# Reading a nanobody interface with a type 1 glutamine amidotransferase

The target is a bacterial type 1 glutamine amidotransferase, or possibly one domain of it.

Target sequence: MFVDDIYEDLELWYPKYRLQEAGYSVTLAGPKAGAKYTGKHGYPAVADAAIAEMRGEAFAGVVIAGGFSPDKLRRDDKVKQLVRHFADAGKLVAAICHGGWIPISAGVYRGVKVTGSPGIKDDLINAGAHFTDAEVVVDRHFVSSRKPDDLPAFMRAVLQVLEA

Starting nanobody (VHH, 120 residues): DVQLVESGGGLVQAGGSLRLSCAASGFTLDSGVMYWGRQAPGKGREWVSGIMLDDGTTAYASSVKGRFTISRDNAKNTLYLQMNNLKPEDTALYYCARIVSTGARLIDYWGQGTQVTVSS

Folding the sequences together gives this model.
Amino acid sequence: MFVDDIYEDLELWYPKYRLQEAGYSVTLAGPKAGAKYTGKHGYPAVADAAIAEMRGEAFAGVVIAGGFSPDKLRRDDKVKQLVRHFADAGKLVAAICHGGWIPISAGVYRGVKVTGSPGIKDDLINAGAHFTDAEVVVDRHFVSSRKPDDLPAFMRAVLQVLEA
Amino acid sequence: DVQLVESGGGLVQAGGSLRLSCAASGFTLDSGVMYWGRQAPGKGREWVSGIMLDDGTTAYASSVKGRFTISRDNAKNTLYLQMNNLKPEDTALYYCARIVSTGARLIDYWGQGTQVTVSS
Repeated sequence: MFVDDIYEDLELWYPKYRLQEAGYSVTLAGPKAGAKYTGKHGYPAVADAAIAEMRGEAFAGVVIAGGFSPDKLRRDDKVKQLVRHFADAGKLVAAICHGGWIPISAGVYRGVKVTGSPGIKDDLINAGAHFTDAEVVVDRHFVSSRKPDDLPAFMRAVLQVLEA
Repeated sequence: DVQLVESGGGLVQAGGSLRLSCAASGFTLDSGVMYWGRQAPGKGREWVSGIMLDDGTTAYASSVKGRFTISRDNAKNTLYLQMNNLKPEDTALYYCARIVSTGARLIDYWGQGTQVTVSS
């Protein structure tokens, strides 16, 4: 998972713990390894690793929390490269809420069925995605949802894609 | 289509306050991201504060946190920056910007800026 300041607290921690409960290892990758990042509701997260040092080959995919952090991260060339690697390799690309900004900027949503926060709907459409207002949308290895209330359905779909 | 006009700059003594305005036209303040940036003489552009227009989430650079407040008035289609406890190092050209995603590309629309000068 990517992490930076003003991440959506539930959209980071719920998927992280749910994946760990299911037996997956989760790496929080931020701008600086070991740095503390504060959620938009104040909960701290410590980055396990630096984004610059991540190797996409070592991971089964990516889960992207919303908040303000995706707007910061989508400008980072390594973030975009990692997401493109996962998309091209047929690995999980999951985004919730404003997390969809990162796959938009990576250029991987063209022709893909998606949902997301109403606040990024126009950005999704302009990126060539097929937007639907739904609790969860699954298109191949792409999973998307809108808001924290969608997290149970979102993570059920993420786990199904990972186990396929 | 998109126009951003900043105002409210001026000369102020250290410790003083100013409120900057950014009048927007060509879009509504209901989605996307807007921010204030600044450029001091001899320095690159510095991001100062941003706001997510759909839910009102704000963010601040560490150099201004606790002193500056970003806000908006949707009825007036205007973005504000309240600057308190101003310091000489806050002297810069201040501009507002809107970020728009076009495909995978980001486009920043910005205004001409308003000068803030803080004297000691």

The target's site is mostly helical. It combines aromatic residues (Phe68, His98, Trp101) with charged ones (Lys40, Asp71, Arg74, Arg75) and a stretch from Ser117 to Ala127. Numbering is sequential along each chain and follows no antibody scheme.

All structures and binding effects here, however plausible, are computed rather than measured. Each step mutates the parent sequence, meaning the best design so far, and is compared with it.

## Step 1: T58Y

The binder's Thr58, in CDR2, only grazes target Ile6 and Phe68. Is T58Y predicted to harm binding?

Prediction: No; it is advantageous and is carried forward. Tyrosine stays just as peripheral, but binder Thr57 trades packing on target Lys40 for a hydrogen bond, which may explain the gain. Binder Asp54 stops packing against target His98.

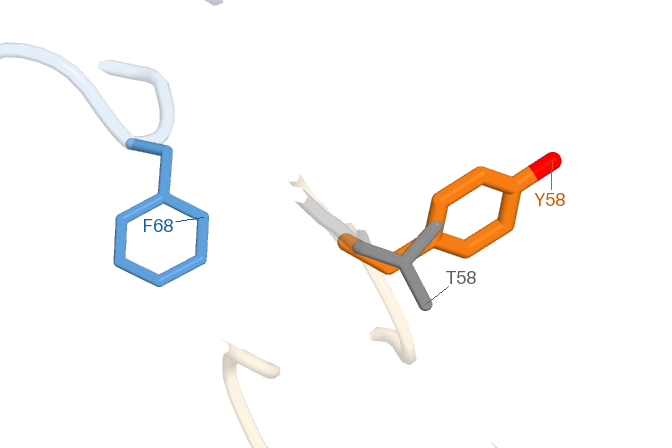
T58Y beside target Phe68, with the old side chain gray, the new one orange and the target blue. Throughout, dashed lines are the polar contacts of just the one model drawn; some don't hold up in repeat predictions, and the text doesn't count them.

## Step 2: I99L

The binder's Ile99, in CDR3, lightly touches target Asp71, Arg74 and Arg75. How does I99L compare with the parent sequence in predicted affinity?

Prediction: It falls short. No reliable pose emerges, so contacts cannot explain why. Isoleucine's branching near the backbone may help shape the loop.

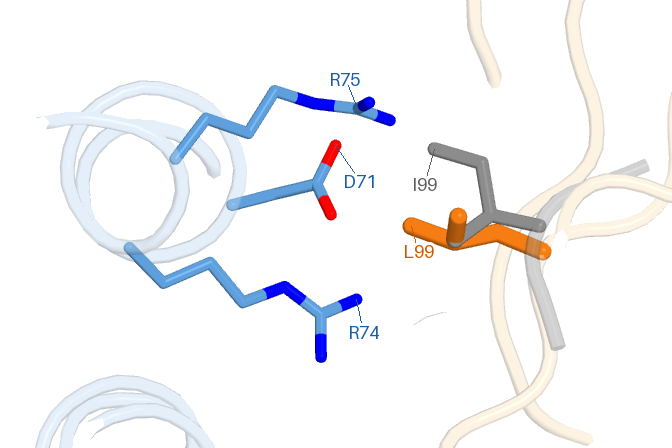
I99L with target Asp71, Arg74 and Arg75.

## Step 3: V33A

The binder's Val33, in CDR1, nestles against target Phe68, Asp71 and Trp101. Is V33A expected to give the target a stronger partner?

Prediction: No, a far weaker one, with no dependable pose. Alanine lacks valine's two methyl groups and probably leaves a gap beside the aromatic rings.

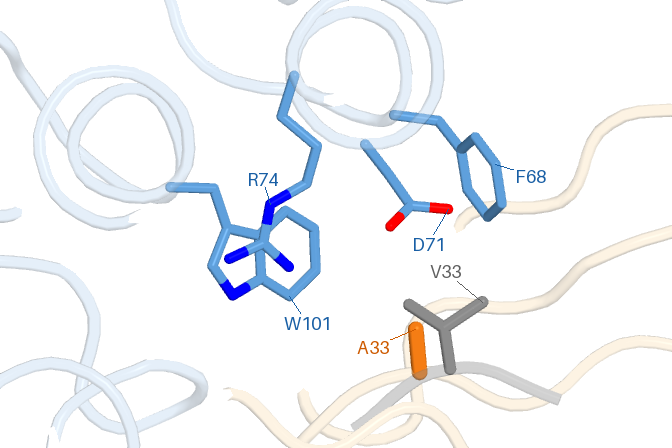
V33A with target Phe68, Asp71 and Trp101.

## Step 4: G50S

The binder's Gly50, in CDR2, scarcely reaches target Phe68. True or false: G50S strengthens modelled binding.

Prediction: False; binding is essentially unchanged, and glycine stays. Serine packs against target Phe68 while binder Thr57 loses that contact, so the effects may cancel.

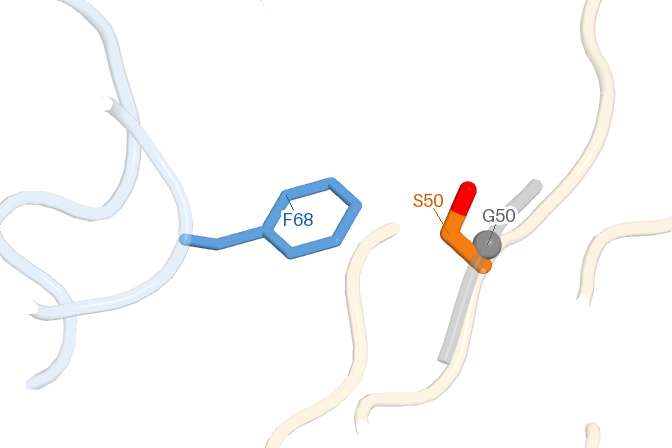
G50S beside target Phe68.

## Step 5: M52L

The binder's Met52, in CDR2, lies against target Gly67, Phe68, His98 and Trp101. Would M52L be a stronger or a weaker candidate?

Prediction: Stronger, it seems, and it is kept. Leucine meets the same residues and, being less flexible, may seat the loops better. Binder Ser31 now packs against target Gly119, binder Gly32 forms a backbone hydrogen bond with that glycine, and binder Thr57 regains its packing on target Lys40.

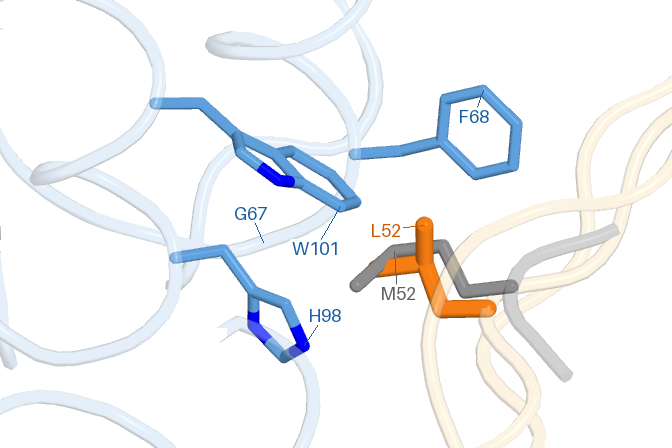
M52L with target Gly67, Phe68, His98 and Trp101.

## Step 6: L106V

The binder's Leu106, in CDR3, rests on target Arg74 and Arg75. Is L106V deleterious to predicted binding?

Prediction: Yes, deleterious. Valine retains only target Arg74, and is probably too short to cover the nonpolar stems of both arginines.

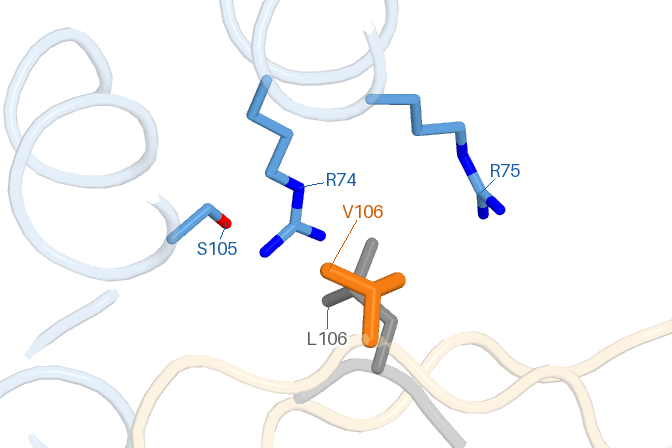
L106V with target Arg74, Arg75 and Ser105.

## Step 7: A59R

The binder's Ala59, in CDR2, contacts target Phe68. How does the computed affinity of A59R compare with that of the parent sequence?

Prediction: It matches closely and is not adopted. Arginine keeps target Phe68 and adds Ile6 and Lys72, but repulsion from that lysine may offset the extra packing.

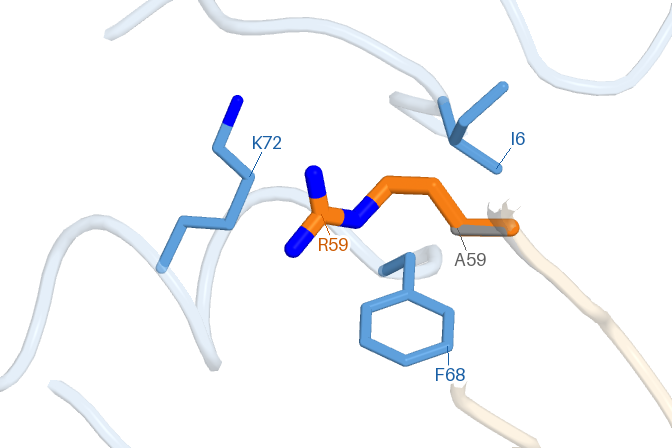
A59R with target Ile6, Phe68 and Lys72.

## Step 8: G50Y+I51F+D55W

In the binder's CDR2, Gly50 and Ile51 skim target Phe68, and Asp55 forms a salt bridge with target Lys40. Is G50Y+I51F+D55W expected to make a stronger partner?

Prediction: No, a much weaker one, which cannot be placed with confidence. Three bulky rings may crowd the loop, and the salt bridge's acid is gone, but no single mutation can be blamed.

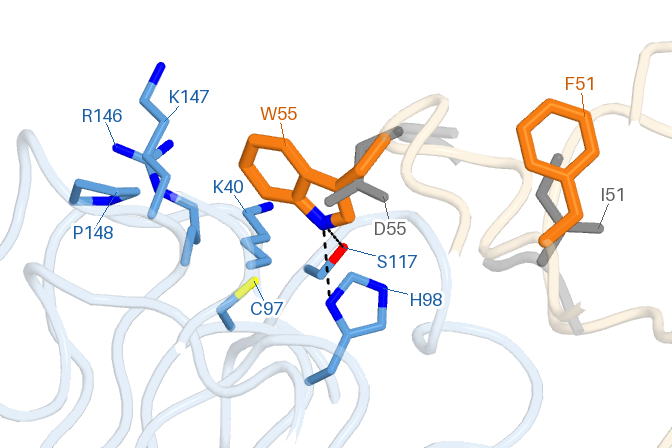
D55W and I51F with target residues including Lys40, His98 and Ser117.

## Step 9: I99Y

The binder's Ile99 now brushes only target Arg74 and Arg75. True or false: I99Y improves predicted binding.

Prediction: False; binding gets weaker. Tyrosine packs against target Arg75 and hydrogen-bonds to it, but binder Asp108 loses its salt bridge to that arginine, apparently a poor exchange.

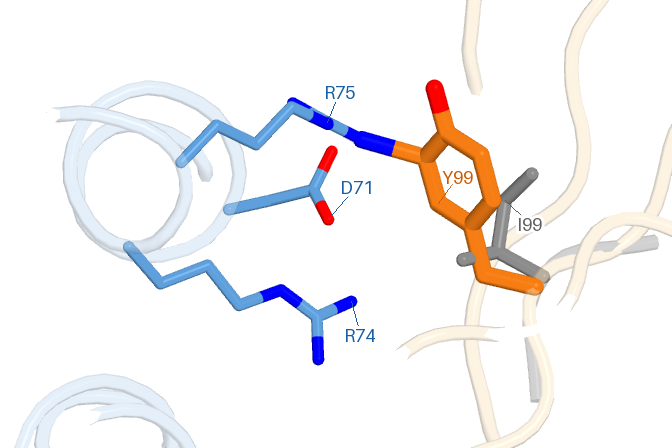
I99Y with target Asp71, Arg74 and Arg75.

## Step 10: S31I

The binder's Ser31, in CDR1, sits against target Gly119. Would S31I make a stronger or a weaker candidate?

Prediction: Neither; it seems equivalent, and the parent sequence stands. Isoleucine only grazes target Gly119 and Asp122. Binder Gly32 and Asp54 lose hydrogen bonds to target Gly119, and binder Leu52 leaves target Gly67. The contacts do not explain why these losses are tolerated.

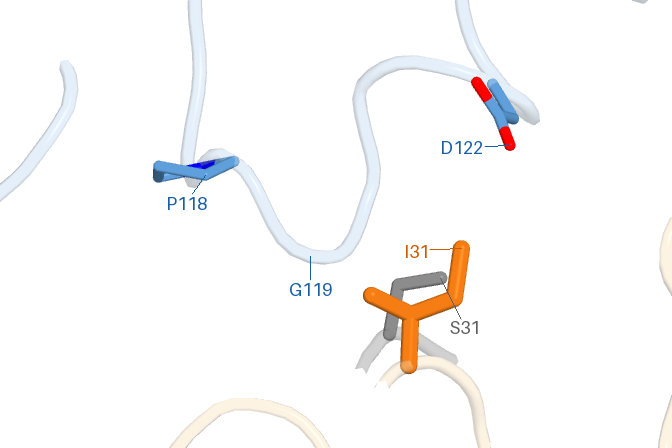
S31I with target Pro118, Gly119 and Asp122.

## Step 11: G50W

The binder's Gly50 has no side chain and hardly meets target Phe68. Is G50W expected to damage binding?

Prediction: Yes, severely, and no trustworthy pose results. Since serine is tolerated here and the tyrosine-containing variant is not, there is probably room for only a small residue.

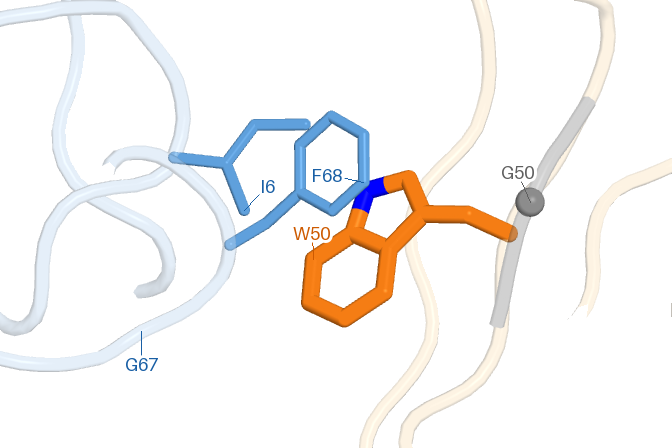
G50W with target Ile6, Gly67 and Phe68.

## Step 12: Y35H+Y58V

The binder's Tyr35, in CDR1, packs against and hydrogen-bonds to target Asp71, while binder Tyr58 skims target Ile6 and Phe68. How does Y35H+Y58V compare in modelled affinity?

Prediction: It outperforms the parent sequence and replaces it. Binder His35 keeps the hydrogen bond, Val58 grazes only target Ile6, and binder Thr57 stops packing against target Phe68. The smaller ring may fit better beside the aspartate, though neither mutation is tested alone.

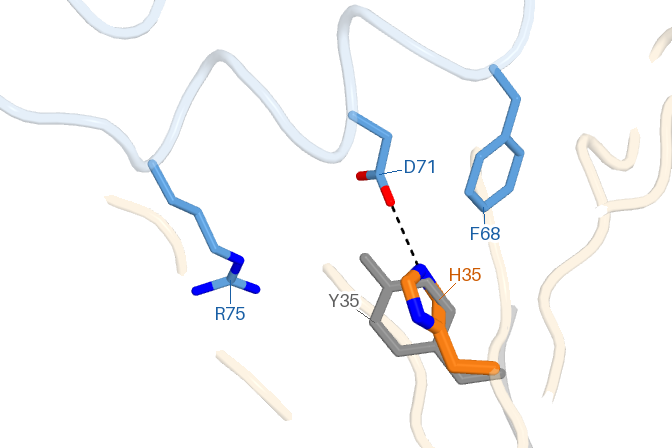
Y35H with target Phe68, Asp71 and Arg75.

## Step 13: S31Y+I99R+A104S

Binder Ser31 contacts target Gly119, binder Ile99 brushes target Arg74 and Arg75, and binder Ala104, in CDR3, rests on target Ser105. Does S31Y+I99R+A104S give a stronger predicted partner?

Prediction: No, a weaker one. Binder Tyr31 and Ser104 keep the old contacts, and Arg99 forms a salt bridge with target Asp71. However, it also presses against the target's positive Arg74 and Arg75, and binder Asp108 loses its salt bridge. Those costs may outweigh the gains, which include a hydrogen bond from binder Ser101 to target Arg74.

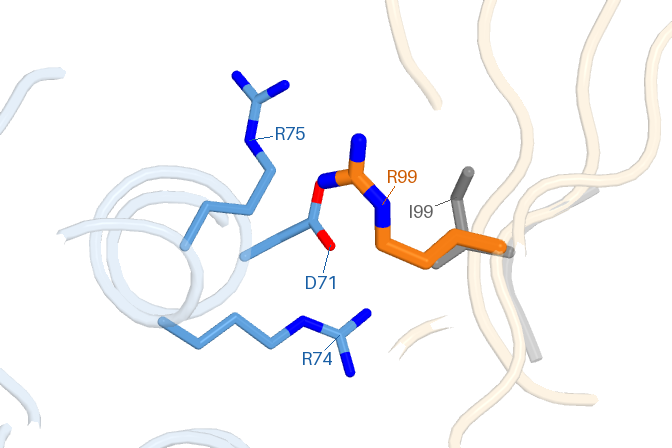
I99R with target Asp71, Arg74 and Arg75.

## Step 14: S31I+V58T+S101Y

Binder Ser31 contacts target Gly119, binder Val58 just reaches target Ile6, and binder Ser101, in CDR3, lies against target Asp123. True or false: S31I+V58T+S101Y strengthens computed binding.

Prediction: True, binding improves, and all three are kept. Binder Tyr101 packs against target Ile104, Ser105, Asp123 and Ala127. Its hydroxyl hydrogen-bonds to the backbone of target Ile104, and its own backbone to target Asp123 and Asn126. Binder Ile31 covers target Gly119 and Asp122, binder Thr58 remains peripheral, and binder Ala104 leaves target Ser105. The tyrosine is a plausible contributor, but its effect is not isolated.

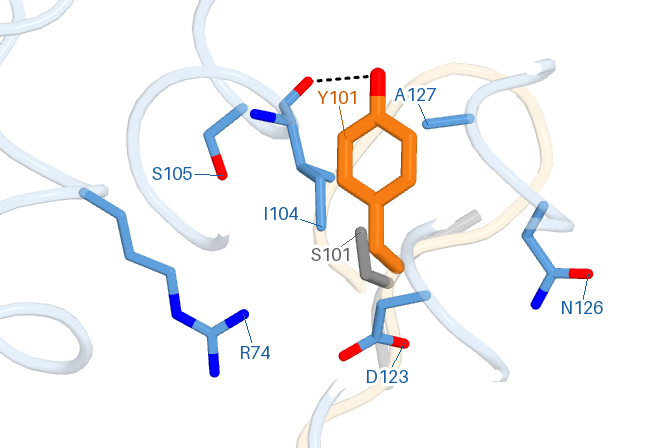
S101Y with target Ile104, Ser105, Asp123, Asn126 and Ala127.

## Step 15: D55E

The binder's Asp55 pairs with target Lys40. Would D55E be a stronger or a weaker candidate?

Prediction: Neither; it appears equivalent, so aspartate stays. Glutamate preserves the salt bridge and takes over packing on target His98 from binder Asp54. Charge may matter more than length here.

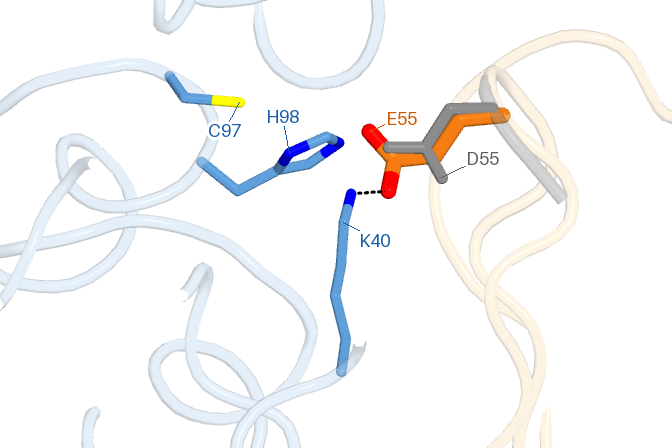
D55E with target Lys40, Cys97 and His98.

## Step 16: G32E+D55A

The binder's Gly32 shares a backbone hydrogen bond with target Gly119, and binder Asp55 pairs with target Lys40. Is G32E+D55A deleterious to modelled binding?

Prediction: Yes, strongly, leaving the pose uncertain. Glutamate may obstruct the close approach of the backbones, and alanine cannot form a salt bridge. Either or both could be responsible.

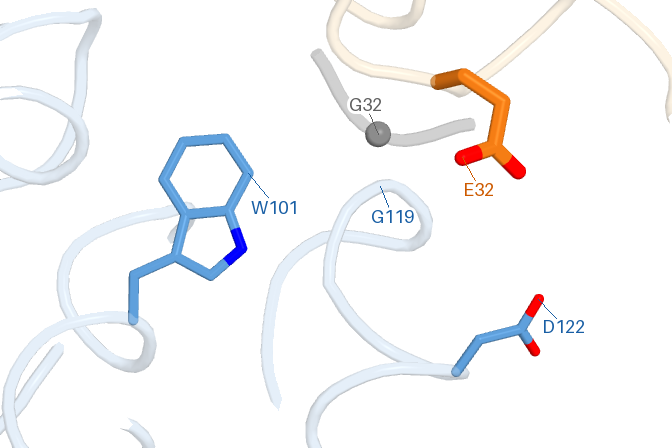
G32E with target Trp101, Gly119 and Asp122.

## Step 17: I31L+L52Y+D55F

Binder Ile31 covers target Gly119 and Asp122; binder Leu52 meets target Gly67, Phe68, His98 and Trp101; and binder Asp55 pairs with target Lys40. How does I31L+L52Y+D55F compare in expected affinity?

Prediction: It falls far short of the parent sequence, with no credible pose. Tyrosine may overfill the aromatic patch and phenylalanine removes a useful charge, but the three effects cannot be separated.

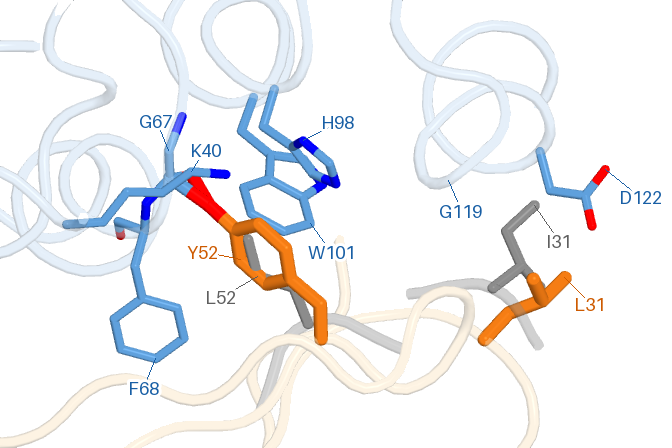
L52Y and I31L with target Phe68, His98, Trp101, Gly119 and Asp122.

## Step 18: I31Y+H35Y

The binder's Ile31 rests on target Gly119 and Asp122, and binder His35 hydrogen-bonds to target Asp71. Is I31Y+H35Y predicted to make a stronger partner?

Prediction: No, a far weaker one. Both tyrosines keep the old contacts. Binder Tyr31 adds a hydrogen bond to target Asp122, and binder Tyr35 packs against target Phe68 and Asp71, while binder Tyr101 loses target Ser105. These contacts hardly explain so large a drop, though crowding is possible.

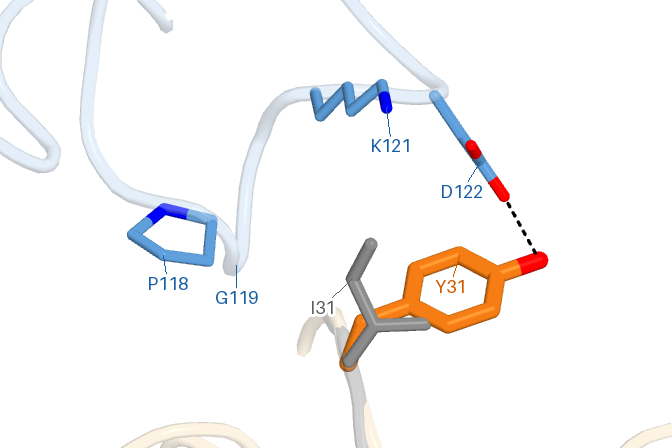
I31Y with target Pro118, Gly119, Lys121 and Asp122.

## What this target wants from a binder

The best design comes from step 14 and is predicted to bind far better than the start, with a moderately confident interface. Its net change is S31I+Y35H+M52L+S101Y, since position 58 returns to threonine.

Final sequence: DVQLVESGGGLVQAGGSLRLSCAASGFTLDIGVMHWGRQAPGKGREWVSGILLDDGTTAYASSVKGRFTISRDNAKNTLYLQMNNLKPEDTALYYCARIVYTGARLIDYWGQGTQVTVSS

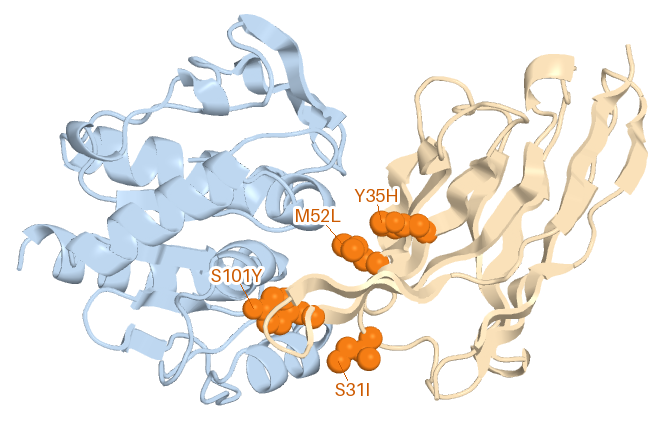
The final complex, with the target pale blue, the binder pale orange and side chains that differ from the start as orange spheres.

The predictions favor branched nonpolar side chains, binder Val33 and Leu52, against the target's aromatic patch, and a leucine at binder 106 to span target Arg74 and Arg75. Around these, the favored design pairs an acid at binder 55 with target Lys40, binder Asp108 with target Arg75, and the backbone of binder Gly32 with target Gly119. Binder Asp54 and Thr57 supply further hydrogen bonds. Binder His35 beside target Asp71 and binder Tyr101 near target Ile104 also appear favorable, though only tested in combinations.

The predictions argue for keeping binder position 50 small and position 99 as isoleucine. They disfavor shortening binder Val33 or Leu106, loading CDR2 positions 50 to 55 with aromatic rings, and gaining contacts at the cost of an existing salt bridge.